# Substitutions in a minibinder against a Geodermatophilaceae zinc-ribbon protein

The binder covered a broad surface on a zinc-ribbon domain-containing protein from Geodermatophilaceae, spanning a leucine-rich helical face, a histidine-bearing stretch of strands and turns, and a flank with exposed arginines. All structures and binding outcomes here were predictions, with no experimental measurements behind them.

Target sequence, possibly a single domain: MAQLTEEQKAQRAAARRRSSALAAEEDALRHERKRQEWDANGTRLTRDEIEAGVPCHGCGQPIIDGLGDWPPLMKLTEQETREYDAAQADFAARHKDCRGYRWSMSGSRALHCGYCCPPPPLSERQLERLGTLLRASRPDPAELRTWRLTLTCDHVIDVQQHKSHGQWTTNVRHCPTCDQTRRVVTAEAQP

Starting binder, 86 residues: MDEFEEFLEDLLEDEEFGNENPLKFLVEALKLFIYYHEGNDEDYQKEVEKLSKEELKTVYKAFEHFMKKFPYVPFEILKEIKKELS

Each trial was compared with the reference, the best design up to that point. Substitutions always refer to the binder.

## Trial 1: D2N, E20N and E64A

This variant was predicted to bind better than the starting design and became the reference. The pose shifted, and two previously unengaged loop positions made contact: N2 hydrogen-bonded to the backbone of target L127, and N20 packed against target Y101. In helix 4, A64 still touched target V172 but gave up glutamate's contacts with target T170 and N171. Removing acidic groups may have helped, though no substitution could be credited alone.

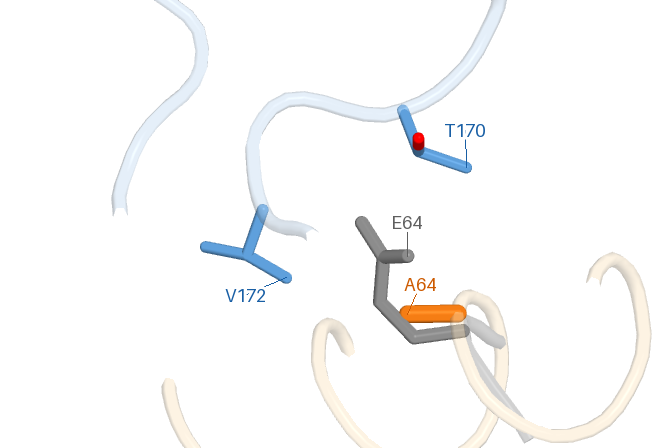
E64A beside target T170 and V172, with the old side chain gray, the new one orange and target residues blue. Each close-up shows one of several predicted models, with close polar atoms joined by dashes; only those that persist from model to model count as bonds in the text.

## Trial 2: K61F

K61F scored above the reference and was kept. In helix 4, lysine had grazed target V172, while phenylalanine only brushed target T181. An uncharged ring might suit these strand residues, but such faint contacts explained little.

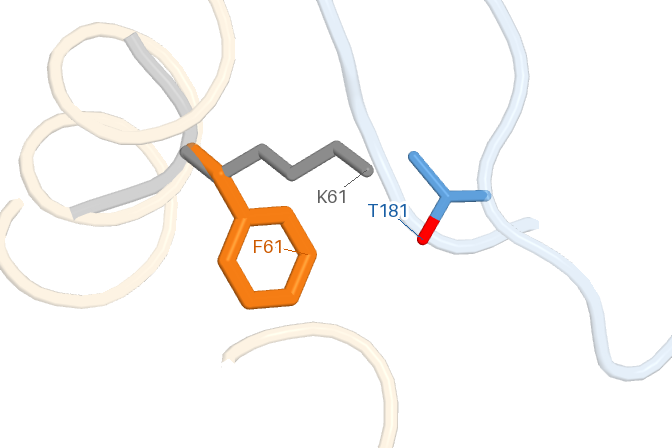
K61F with target T181.

## Trial 3: F63H and Y72R

The pair ranked far worse, with no reliable pose. F63 in helix 4 had rested against target T169 and T170, and loop residue Y72 against target S137, R138 and P139. Either more polar replacement could have disrupted that packing.

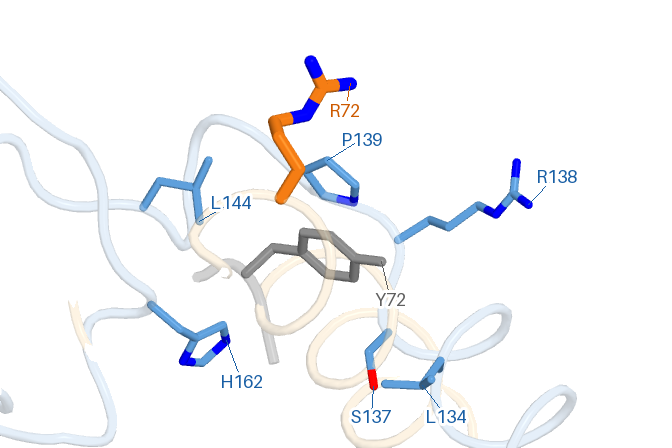
Y72R near target S137, R138 and P139.

## Trial 4: N21Q, M67F and L85Y

The predicted effect was strongly negative, and the binder could not be placed confidently. Loop residue N21 had barely reached target P119, but M67 in helix 4 had packed against target H165 and T170, and L85 in helix 5 against target L122 and L130. Bulky rings may have crowded either site.

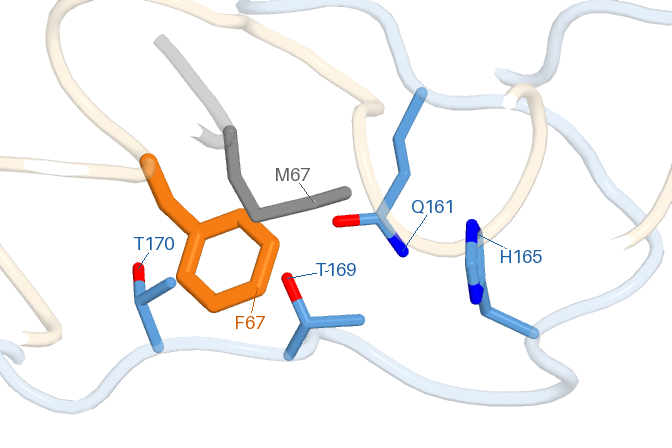
M67F among target Q161, H165, T169 and T170.

## Trial 5: K24Q and K68E

Together these were more likely to bind, by the model, and both were carried forward. Q24 in helix 2 retained lysine's contact with target Y101. In helix 4, K68 had lain against the like-charged target R173, and E68 formed a salt bridge with it. This charge reversal was a plausible, though not isolated, source of the gain.

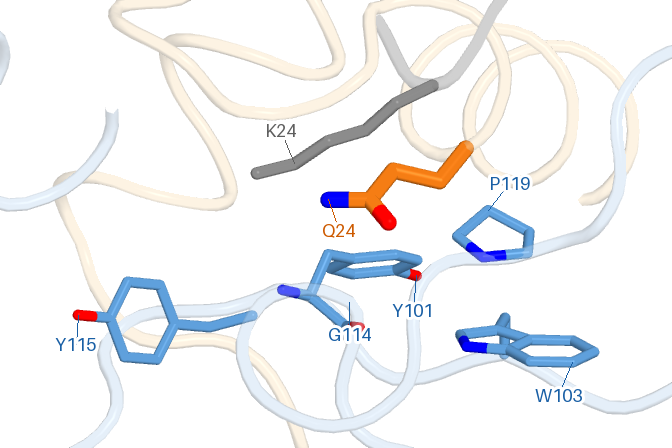
K24Q near target Y101 and W103.

## Trial 6: F75H and E80R

The variant scored far below the reference and had no dependable pose. In helix 5, F75 had made a backbone hydrogen bond to target S164, while E80 had touched target L133 and formed a salt bridge with target R129. Facing that arginine with another may have been costly, but F75H could also have contributed.

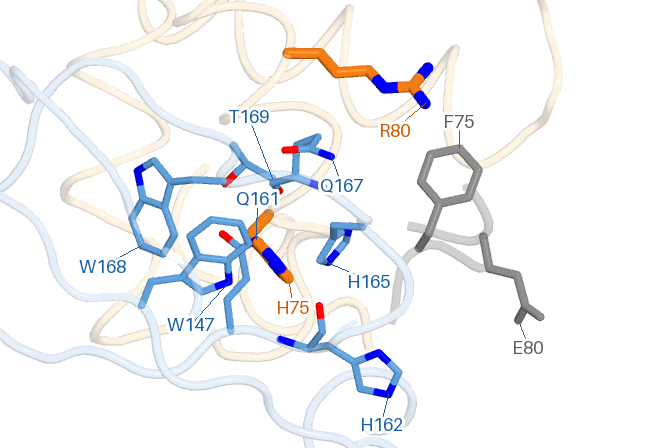
F75H and E80R, shown with target residues including Q161, H162 and H165.

## Trial 7: F33Y

F33Y ranked about the same as the reference and was not adopted. The helix 2 ring still packed against target H165 and T169, and gained a hydrogen bond to that histidine. The bond may only have repaid the cost of taking a hydroxyl out of water.

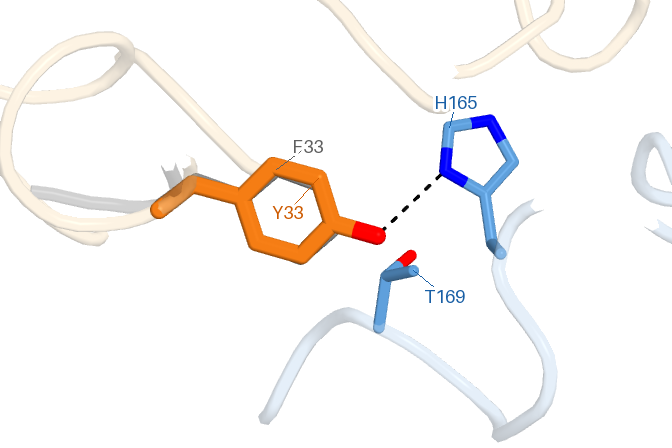
F33Y beside target H165 and T169.

## Trial 8: G18T and D43E

This pair was predicted to bind better and became the reference. Loop residue G18 had lacked a stable contact, whereas T18 packed against target D27 and A28 and hydrogen-bonded through its backbone to target H31. Nearby, binder N20 gained contacts with target H31 and R35. In helix 3, E43 lost aspartate's hydrogen bond to the backbone of target M74. The loop therefore seemed the likelier contributor, although neither substitution was tried alone.

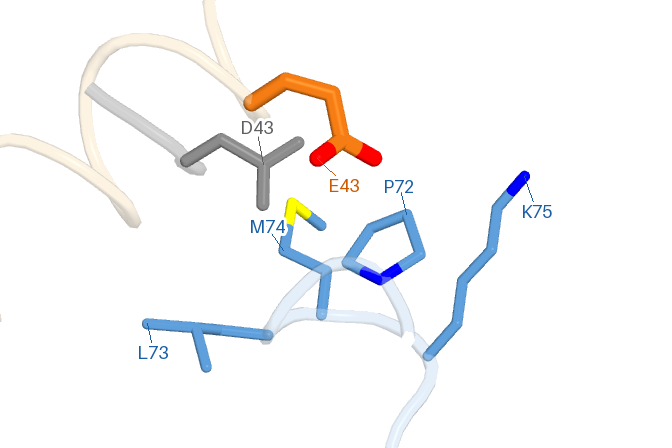
D43E near target P72, L73, M74 and K75.

## Trial 9: E55D and E76P

These ranked worse than the reference. E55 in helix 4 had packed against target Y101 and formed a salt bridge with target R102. The shorter aspartate lost the bridge and only skimmed the tyrosine, suggesting that reach mattered. P76, replacing an unengaged glutamate, barely met target S164 and may have altered the start of helix 5.

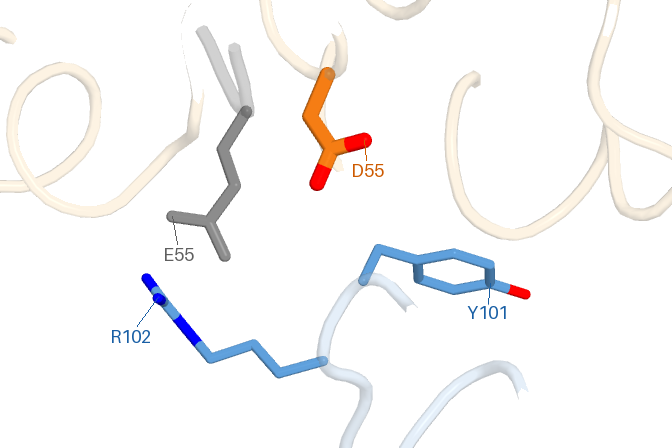
E55D beside target Y101 and R102.

## Trial 10: V73T

V73T was predicted to bind far worse, leaving no credible pose. This loop valine had hydrogen-bonded through its backbone to target H165. Threonine has the same backbone and a similar shape, so that contact did not explain the result; its hydroxyl may have unsettled a spot needing a nonpolar group.

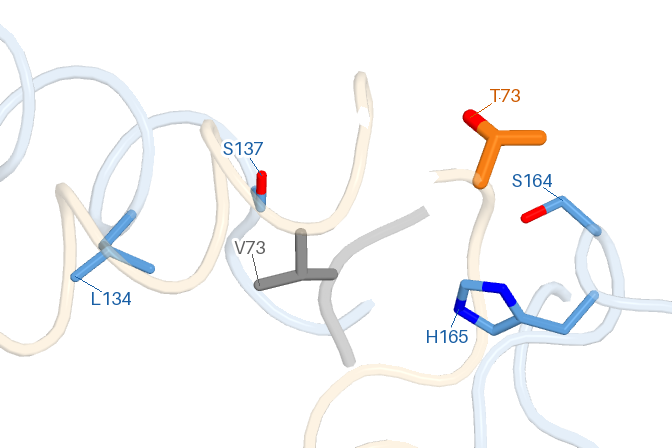
V73T among target L134, S137, S164 and H165.

## Trial 11: P71F and E80Y

By the model, this variant was much less likely to bind, and its placement was uncertain. P71 had shared a backbone hydrogen bond with target H162, and E80 had rested on target L133. Losing proline's rigidity may have loosened the loop, though the tyrosine's effect could not be separated.

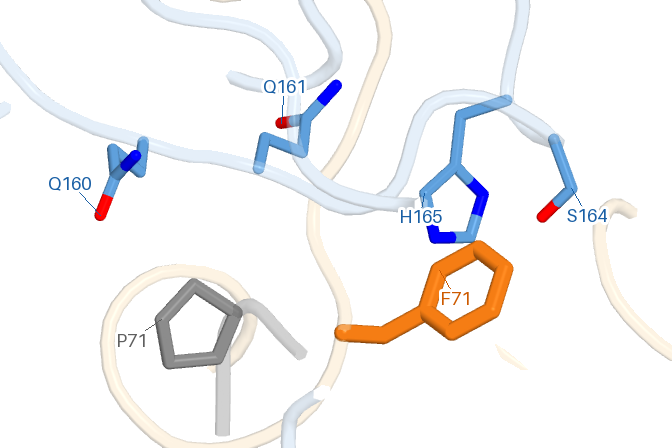
P71F near target Q160, Q161, S164 and H165.

## Trial 12: E47L and F75L

The predicted effect was negative. In helix 3, L47 lost glutamate's marginal contact with target L73. L75 kept the backbone hydrogen bond to target S164 but no longer packed against it, and binder H37 lost its own bond to that serine. Phenylalanine may have filled this site better, though neither substitution was isolated.

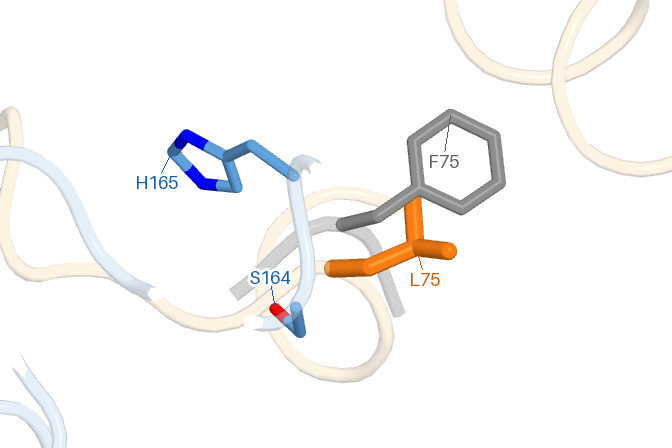
F75L beside target S164 and H165.

## Trial 13: Y72R

Alone, Y72R ranked far worse and gave no trustworthy pose. Tyrosine had lain against target S137 and P139, and a flexible, charged chain was probably a poor replacement for its ring. This substitution could account for the outcome of trial 3, leaving the effect of F63H unknown.

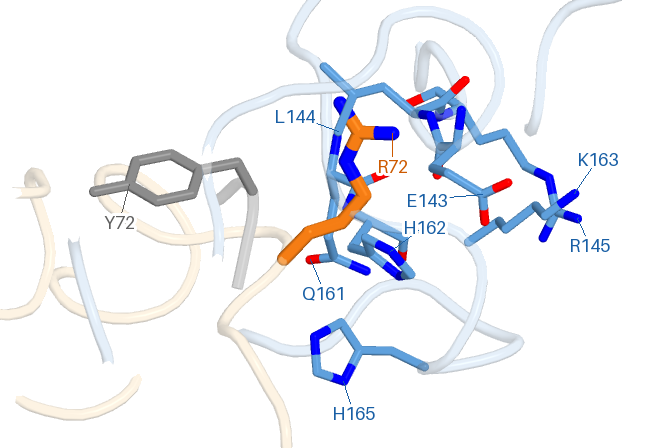
Y72R with target residues including L144, R145 and H162.

## Trial 14: K50D and Y72L

The pair scored far below the reference, without a well-defined pose. K50 in helix 3 had packed against target L73 and made a backbone hydrogen bond to target R102. Leucine, like arginine, removed the ring that met target S137 and P139. This fitted a preference for an aromatic residue at binder position 72, but K50D could have been responsible too.

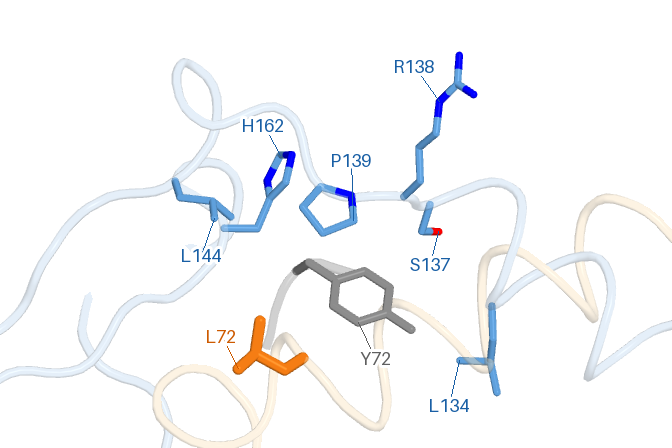
Y72L near target S137, R138 and P139.

## Trial 15: E55I

E55I was predicted to bind far worse. Isoleucine kept neither the packing against target Y101 nor the salt bridge with target R102. The pose shifted, and binder N20 lost its packing against target R35 and W38. Taken with the aspartate variant, this suggested that the site needed both glutamate's charge and its length.

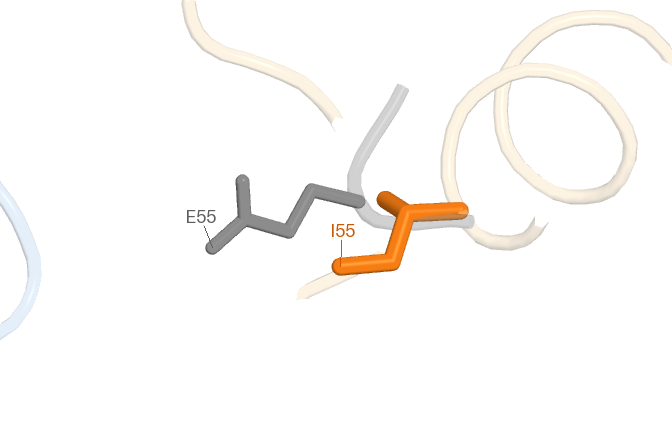
E55I, with no target residue near enough to be drawn.

## Trial 16: L8Y and T58A

This variant ranked worse. L8 in helix 1 had lightly touched target L122, and T58 in helix 4 had grazed target Y101; neither replacement held a stable contact. New salt bridges appeared elsewhere, but binder N20 lost packing against target R35 and W38, hinting at an indirect cost.

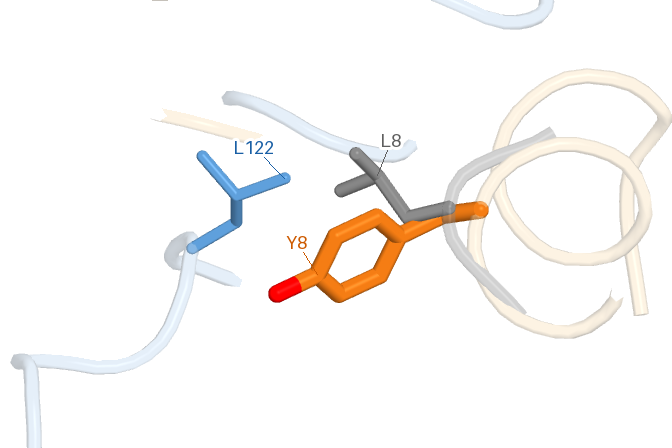
L8Y with target L122.

## The resulting design

The best design came from trial 8 and carried D2N, G18T, E20N, K24Q, D43E, K61F, E64A and K68E. It ranked far better than the start, with a confidently predicted interface.

Final binder: MNEFEEFLEDLLEDEEFTNNNPLQFLVEALKLFIYYHEGNDEEYQKEVEKLSKEELKTVYFAFAHFMEKFPYVPFEILKEIKKELS

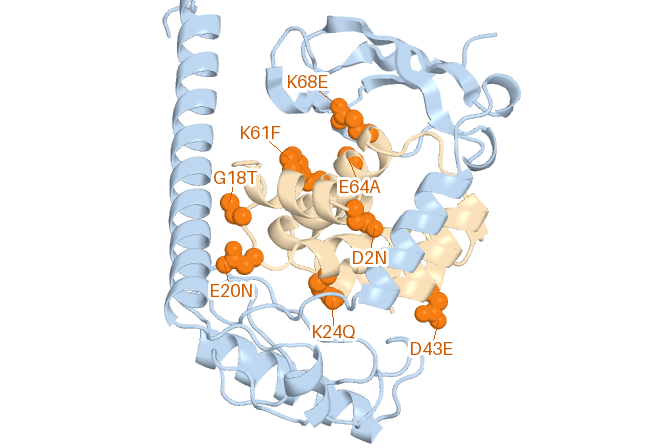
The whole final complex, with the target pale blue, the binder pale orange and side chains that differ from the start as orange spheres.

## What the target wants from a binder

The predictions favored preserving the binder's 71–75 loop region against target S137, P139, H162, S164 and H165. Single substitutions supported tyrosine at 72 and valine at 73, while the evidence for P71 and F75 came from combinations. Nonpolar binder residues F4, I77, I81 and L85 covered the target's leucine-rich face, and F33, F63 and M67 covered the patch around target H165, T169 and T170.

Glutamate was favored at binder position 55, opposite target R102, and probably at 68, opposite target R173. Small, neutral polar residues at binder positions 18 and 20 appeared to suit the helix bearing target H31, and phenylalanine outranked lysine at 61.

The clearest things to avoid in the binder were arginine at 72, threonine at 73 and isoleucine at 55. An added hydrogen bond, as in F33Y, did not by itself improve predicted binding.